User: The target is a glycosyl transferase from Pyramidobacter, possibly just one domain of it: MPKIIHYCWFGEKKFPALGRRCLASWKKYLPDYRIVLWNELNFDLSAFRFTREAAAMKKWAFVSDFLRIYALYHQGGVYLDSDVEVLKPLDGFLRHRAFTGFERPGCPVTGIMGAEAGHPWIEGLLDDYVRKRFVDENGAPDLTPNTGLITRDLQERYGVLLNNRKQFLDDGLCIYPQEIFCPLTLKGENYGKNFAGAFTVHWFAGSWRPPGARLVSGLGRVLRKVHLYNAARRIVRGKDA
The starting design is a 77-residue minibinder: SLTPEEQEIKEDLEDVYAPVQEYQQFAKDTGLPEEQAAAEYGFTPAEFALVKAFQALYDKYAKAGQWRELFDALETL

Predicted complex (target, then binder):
């Protein structure tokens, strides 16, 4: 697959500091990849019923869910959620025709997906989305998570096992265990502070998480920095004794 | 003006505080008593105790532009 990183930011909200941190990690570890931002300047939100309706309700996460599939189908490469930090080069994964990894044992897809352009997995997902409605006849939105849709598709078309193990599926699709791309749990639990086996970490700054989980995971990240900073200050003070 | 390190600290703390700001707006919009608003927003009692402690530190230090002091003070949570 090509050395292209796709990410999305739609709407009027400022691109967050965590997103800028993650983008900096992409430039650091993926310096030879072309980074493509999808926004209102290069994508017509009215071109598809799903994106037009989701944008009208300012449901930008659902717009991004569509764009992930669209970008991979038409251009190929790697899509990253804006809250995914890269910890190591990803070049070894590009040998697959498509890949992703477990977010948790029941969820064989996370905030990183890679595919060649026109890959059958991505094509099937896009076919579903181009006919999809975001609102029903009564104006009620369909808030089904993208990961739920993709999980069902992987089970039905590829027979994925929800066992959090590395799997080689048809069409050269590889699914990695959680520790490779998603070592931090949805509840903000750390797998060990260095993430030694991970190539990415998903920070779960996203809008779908319960607010307490968002708060706890955010504080956990910052408190790790405070502890390291304070330990360094104690060493300096101790040397003055 | 902020050093690059202080700017990064500020931005990190603003991101982590976002659920507290969203709760504050929810409580204002509904007019509910504090504990009921917290429960309906989705905080457990333990999480809401953490929200109140963080809110007190944020009000004290962030309004004064003291982002490093806020960063250091988070250890008391």
């Amino acid at each position: 697959m090509p050395k292209i990183i796709h990410y999305c930011w739609f709407g009027e909200k400022k691109f967050p500091a965590l997103g800028r941190r993650c983008l900096a990690s992409w430039k650091k570890y993926l310096p030879d990849y072309r980074i493509v931002l999808w926004n209102e300047l290069n994508f017509d939100l009215s071109a598809f019923r799903f994106t037009r309706e989701a944008a009208a309700m300012k449901k930008w996460a659902f717009v991004s869910d569509f764009l992930r599939i669209y970008a991979l189908y038409h251009q190929g490469g790697v899509y990253l959620d804006s809250d995914v930090e890269v910890l190591k080069p990803l070049d070894g994964f590009l040998r697959h025709r498509a890949f992703t990894g477990f977010e948790r044992p029941g969820c064989p897809v996370t905030g990183i997906m890679g595919a060649e352009a026109g890959h059958p997995w991505i094509e099937g997902l896009l076919d579903d989305y181009v006919r999809k409605r975001f609102v029903d006849e009564n104006g009620a939105p369909d808030l089904t998570p993208n990961t739920g849709l993709i999980t069902r598709d992987l089970q039905e078309r590829y027979g994925v096992l929800l066992n959090n193990r590395k799997q080689f599926l048809d069409d050269g699709l590889c699914i990695y265990p959680q520790e490779i791309f998603c070592p931090l749990t949805l509840k903000g639990e750390n797998y060990g502070k260095n993430f030694a086996g991970a190539f990415t970490v998903h920070w779960f700054a996203g809008s779908w998480r319960p607010p307490g989980a968002r708060l706890v995971s955010g504080l956990g990240r910052v408190l790790r920095k405070v502890h390291l900073y304070n330990a360094a200050r104690r060493i300096v003070r101790g040397k003055d004794a | 003006s902020l050093t690059p390190e202080e700017q990064e600290i500020k931005e990190d703390l603003e991101d982590v505080y976002a659920p507290v700001q969203e709760y504050q707006q929810f409580a204002k919009d509904t007019g509910l008593p504090e504990e009921q608003a917290a429960a309906e927003y989705g905080f457990t009692p333990a999480e809401f105790a953490l929200v109140k402690a963080f809110q007190a530190l944020y009000d004290k230090y962030a309004k004064a532009g003291q982002w490093r002091e806020l960063f250091d003070a988070l250890e008391t949570l």
Where does it sit?

Reply: It lies against the target's helical stretch from P211 to R234. Nonpolar binder side chains meet the target's L215, L219 and V222, while acidic ones pair with its arginines and K225. All structures and binding effects here are predicted by computation, not measured in a laboratory.

User: What does D15M do in binder helix 1?

Reply: The variant ranks level with the parent sequence. Aspartate only grazes the target's P16 and L18, whereas the longer, nonpolar methionine packs against its L18 and W203. Binder R68 also gains a hydrogen bond to target Y229. These contacts bring no net benefit, and the mutation is not kept.

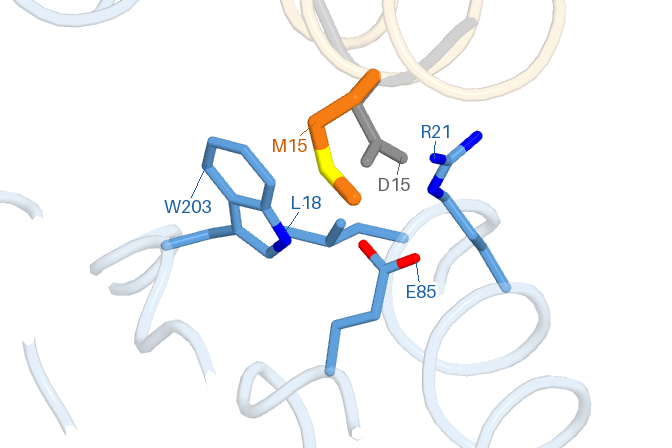
D15M near target L18 and W203, with the old side chain gray, the new one orange and target residues blue. In every panel, a dashed line is a polar contact in that particular model; some don't hold up in repeat predictions, and the text doesn't count them.

User: And F71H, in helix 4?

Reply: Predicted affinity decreases. Phenylalanine rests on the target's V222, V226 and Y229, and with histidine no reliable pose emerges. A smaller, more polar ring probably suits that hydrophobic patch poorly, so F71 stays.

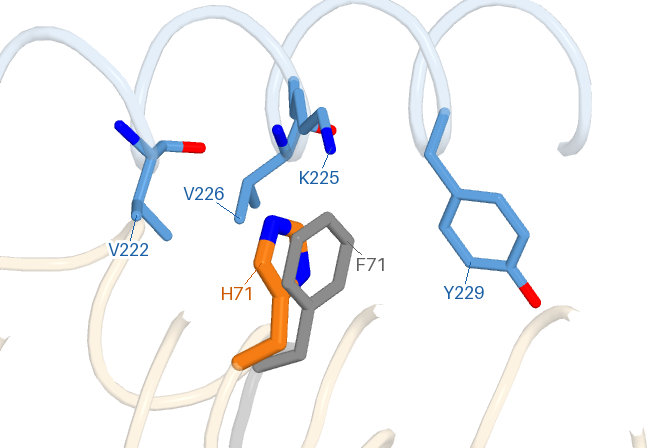
F71H with target V222, V226 and Y229.

User: How does F43L fare, in the loop after helix 2?

Reply: It is inferior by the score and is dropped. F43 lies against the target's P211 and G212, but the leucine variant cannot be placed with confidence. Both side chains are hydrophobic, so the ring's size or flat face may be what matters.

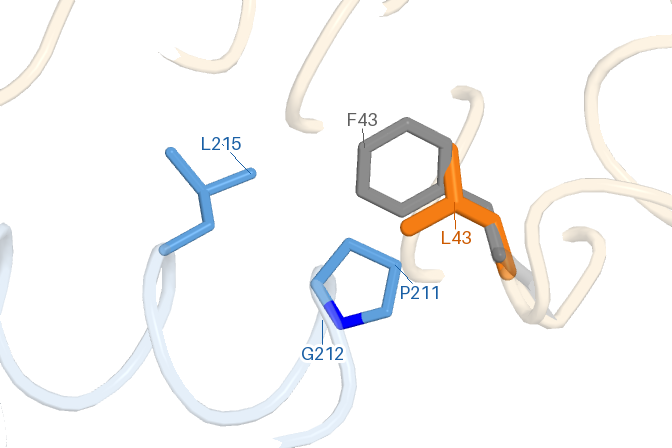
F43L beside target P211, G212 and L215.

User: What about F71Q?

Reply: This mutation is expected to reduce affinity. Glutamine offers a polar amide where phenylalanine covers the target's V222, V226 and Y229, and the pose becomes uncertain. Together with histidine, it suggests that this patch prefers a large nonpolar partner. F71 is retained.

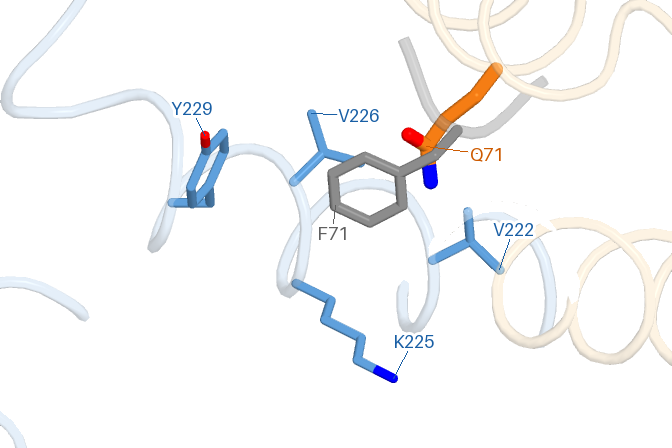
F71Q with target V222, V226 and Y229.

User: Suppose D12W and D15L are made together in helix 1?

Reply: The pair ranks lower, and neither is kept. D12 forms salt bridges with the target's R221 and K225, which tryptophan cannot do, while D15 has only glancing contacts. The variant has no dependable pose. Losing the bridges is a plausible cause, but the two mutations cannot be separated here.

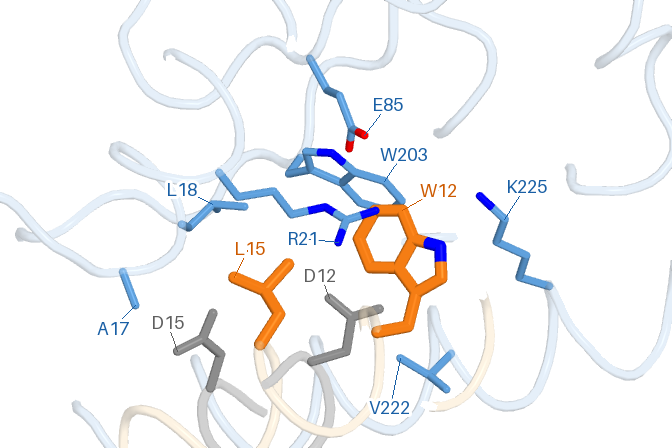
D12W and D15L amid target L18, W203, V222 and K225.

User: What happens with E75L, in helix 4?

Reply: Predicted affinity is about unchanged. Glutamate hydrogen-bonds to target N230 and forms a salt bridge with R234, while leucine packs on the target's V226 and H227. The new packing may offset the lost polar bonds. The parent sequence keeps E75.

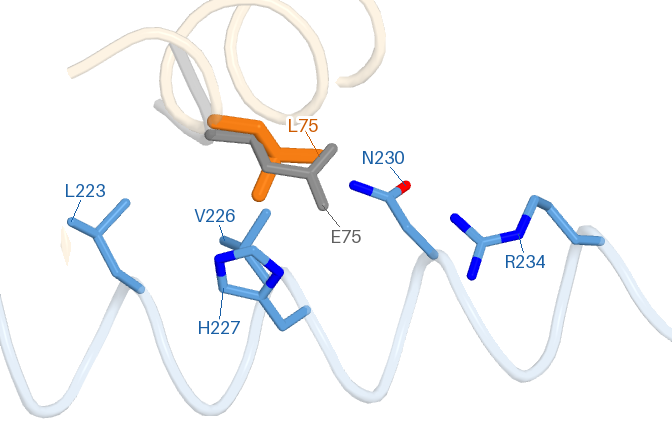
E75L among target V226, H227, N230 and R234.

User: And D12S alone?

Reply: Predicted affinity decreases, so D12 stays. Serine is short and uncharged, unable to replace the salt bridges to the target's R221 and K225, and no convincing pose is found. Since both variants that remove this aspartate rank lower, its negative charge probably matters.

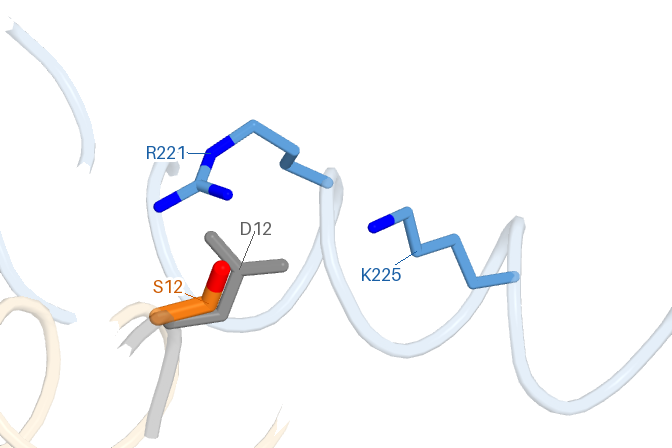
D12S facing target R221 and K225.

User: What does E11Y do, one position earlier?

Reply: The variant is inferior by the score and is set aside. E11 merely brushes target A17, yet tyrosine leaves the binder's placement uncertain. So faint a contact does not explain the loss.

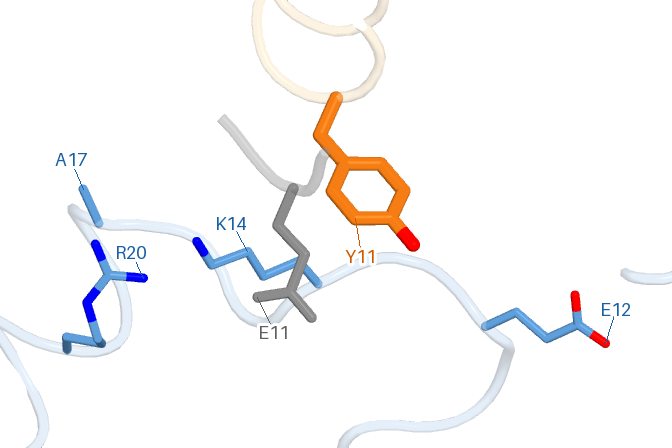
E11Y near target K14, A17 and R20.

User: How about Q21M, further along helix 1?

Reply: It is expected to enhance affinity, and the variant becomes the parent sequence. Neither the polar glutamine nor the nonpolar methionine touches the target consistently, but the binder shifts its pose. The benefit may come from that repositioning, since no direct contact accounts for it.

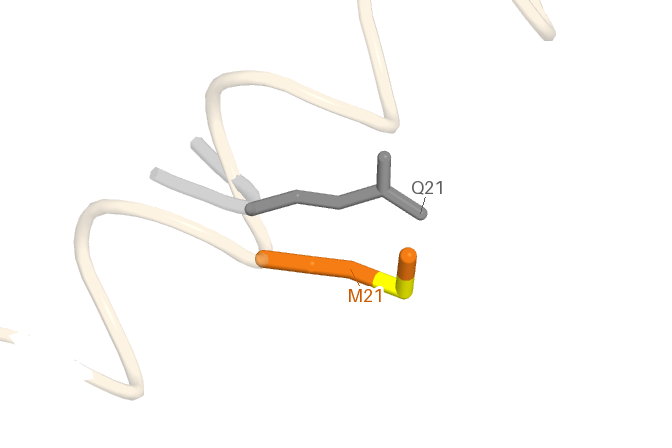
Q21M, with no target residue close enough to draw.

User: What does E75Q do on that background?

Reply: Predicted affinity decreases sharply, and the mutation is rejected. Glutamine cannot preserve glutamate's salt bridge to target R234, and without a trustworthy pose, the fate of the hydrogen bond to N230 is unknown. Charge alone is an incomplete explanation, because leucine is tolerated in the earlier parent sequence. Perhaps glutamine loses the bridge without supplying leucine's nonpolar packing.

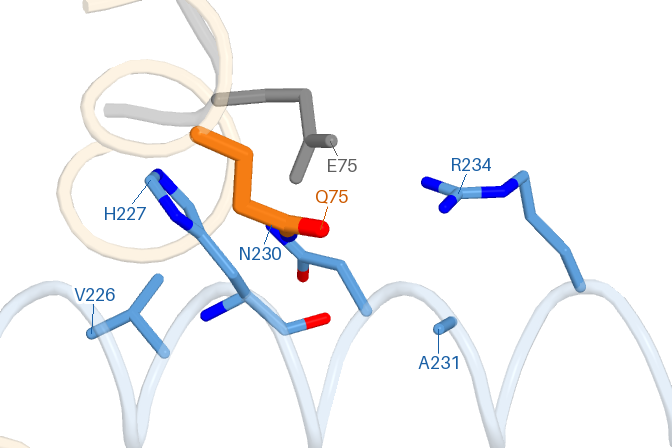
E75Q among target V226, H227, N230 and R234.

User: And E40T, in helix 2?

Reply: It ranks about the same. The pose moves, but neither glutamate nor the shorter, neutral threonine holds a steady contact with the target. The charge seems dispensable at this stage, and the parent sequence stays as it is.

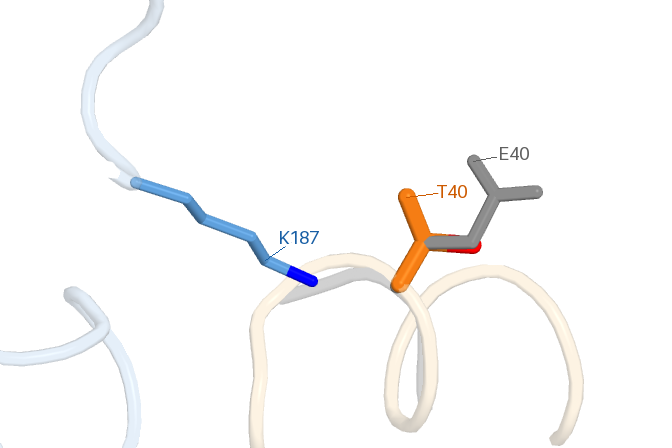
E40T near target K187.

User: What if E40A is combined with E47R, in helix 3?

Reply: That variant ranks far lower and is discarded. E40 has no stable contact, while E47 packs on target V216, and the double mutant has no reliable pose. Removing two acids and adding an arginine may be unfavorable near so many basic target residues, though neither mutation is tested alone.

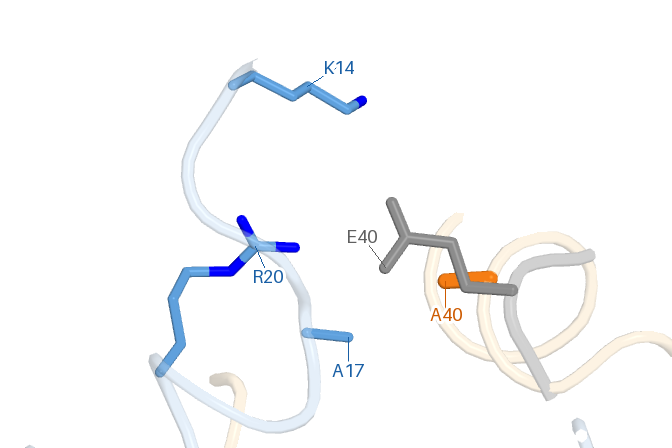
E40A with target K14, A17 and R20.

User: What about P19S in helix 1 with A62G in helix 3?

Reply: The pair is superior by the score, and both enter the parent sequence. Serine packs on target L215 just as proline does, and position 62 has no steady target contact with either side chain. The new contacts appear elsewhere: binder E11 makes a backbone hydrogen bond to target K59, binder A18 meets target L143, and binder M21 meets target P145. Replacing proline restores a backbone NH and may let helix 1 settle differently, but the credit belongs to the pair.

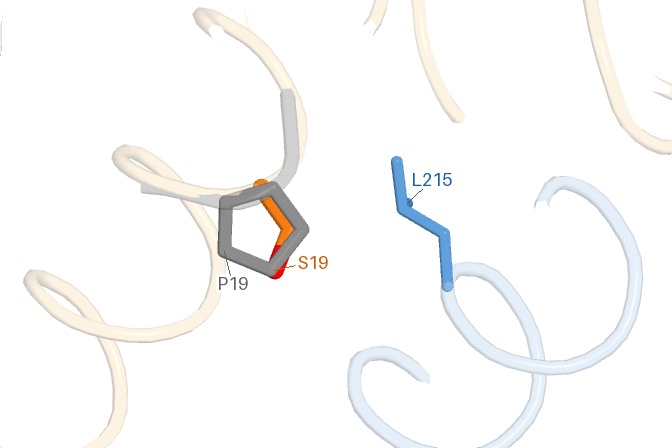
P19S against target L215.

User: How does A37G fare, in helix 2?

Reply: Predicted affinity increases, and the mutation is carried forward. Neither alanine nor glycine makes a lasting target contact, so the contacts leave the gain unexplained. Removing the methyl group might let the binder's helices adjust.

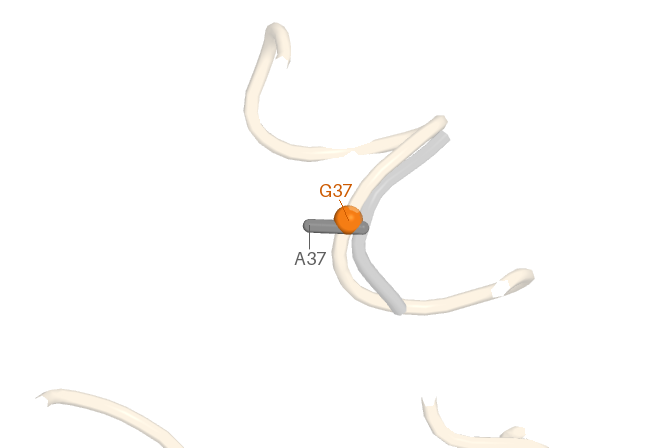
A37G, with no target residue within drawing range.

User: What happens with M21V?

Reply: It is expected to reduce affinity greatly, so M21 stays. Methionine now packs on the target's L143 and P145, while valine holds no steady contact. The binder also loses E11's hydrogen bond to target K59, Y17's packing on target L143 and F26's on target L186. Valine is short, branched and less suited to helices, so methionine's reach plausibly helps seat this whole stretch.

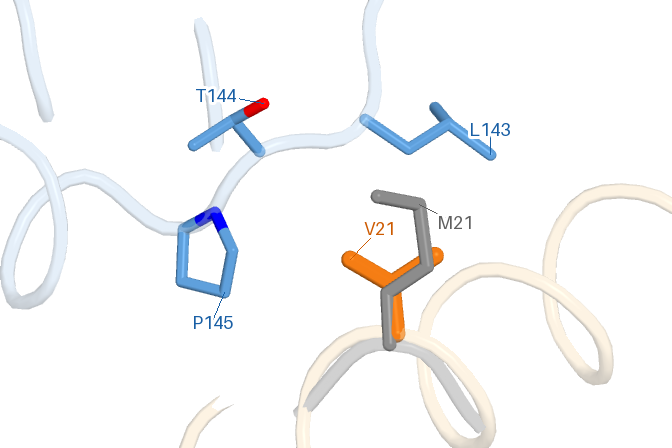
M21V beside target L143, T144 and P145.

User: And R68E, in helix 4?

Reply: The ranking hardly moves. Arginine packs against target R233, whereas glutamate only skims the target's R233 and R237. Opposite charges might seem a better match, but no salt bridge forms, and R68 is retained.

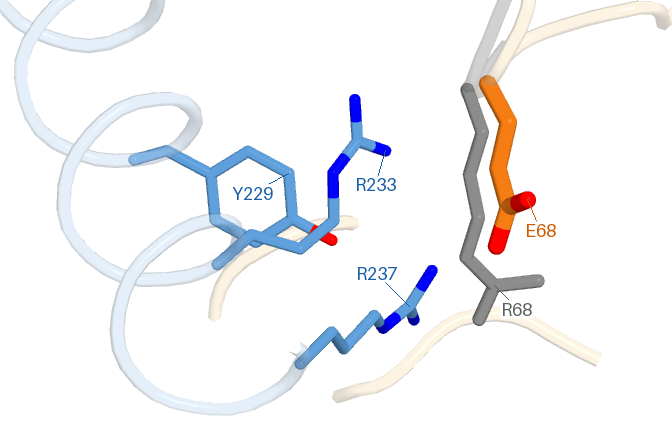
R68E near target Y229, R233 and R237.

User: What does V51A do in helix 3?

Reply: Predicted affinity stays about level. Valine packs on target L215, which the smaller alanine scarcely reaches, and binder F43 loses its contact with L215 too. This packing appears to have some slack, but the mutation offers no gain and is not adopted.

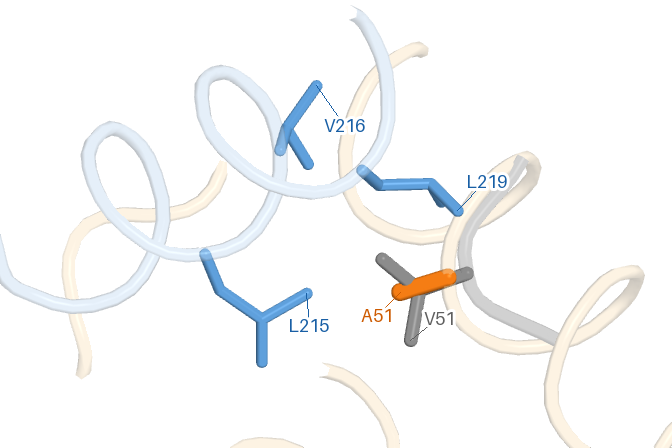
V51A with target L215, V216 and L219.

User: How about A18E, in helix 1?

Reply: The variant is far inferior by the score, and A18 remains. Alanine fits against target L143, while glutamate lies on target F62 instead. Binder E11 loses its bond to target K59, binder Y17 leaves target L143, and binder F43 leaves target L215. A longer, charged side chain probably fits this nonpolar spot badly and disturbs the surrounding interface.

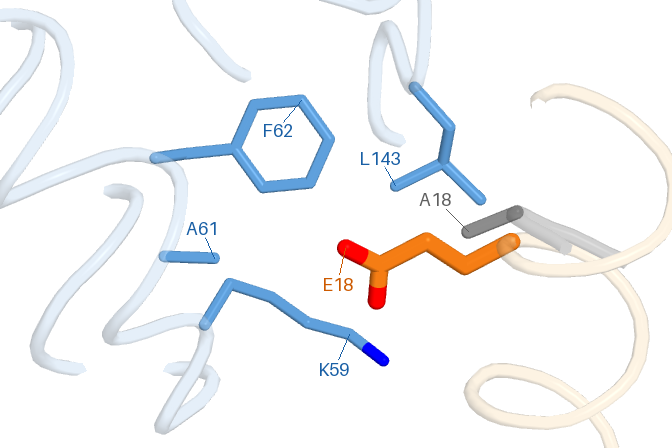
A18E among target K59, F62 and L143.

User: Which design comes out best overall?

Reply: The one carrying P19S, Q21M, A37G and A62G, which ranks far higher than the start and has a confidently predicted interface: SLTPEEQEIKEDLEDVYASVMEYQQFAKDTGLPEEQGAAEYGFTPAEFALVKAFQALYDKYGKAGQWRELFDALETL

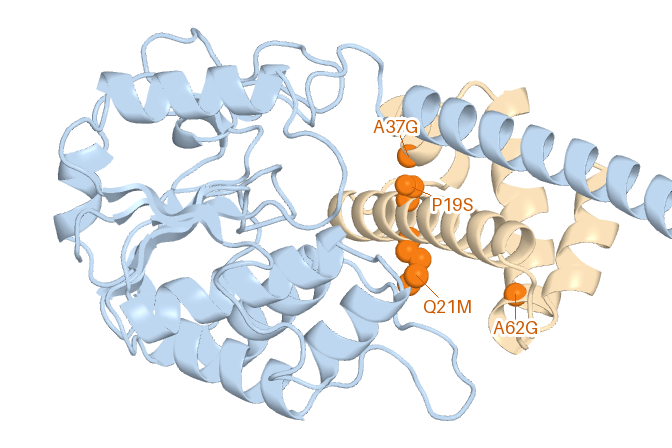
The final complex, with the target pale blue, the binder pale orange and the side chains that differ from the start as orange spheres.

User: So what does this target want from a binder?

Reply: The predictions favor a nonpolar face along the target's L215 to Y229, supplied by binder L13, V16, L50, F54 and L74, although those positions are untested. They favor phenylalanine at binder 43, against target G212, L215 and V216, and at binder 71, against target Y229. At the target's L143 and P145, they favor a small side chain at binder 18 and a long, flexible, nonpolar one at 21.

Acids suit the basic residues alongside: binder D12 pairs with target K225, and binder E75 with target R234, though leucine is tolerated at 75 in the starting design. Serine 19 with glycine 62, and glycine 37, are also favored, perhaps indirectly. Binder positions 15, 40, 51 and 68 each tolerate the single mutation tried.

The predictions argue against polar replacements for F71, leucine at 43, removing the acid at 12, tyrosine at 11, glutamine at 75 and the E40A and E47R pair. At the L143 patch, they strongly disfavor shortening M21 to valine or putting glutamate at 18.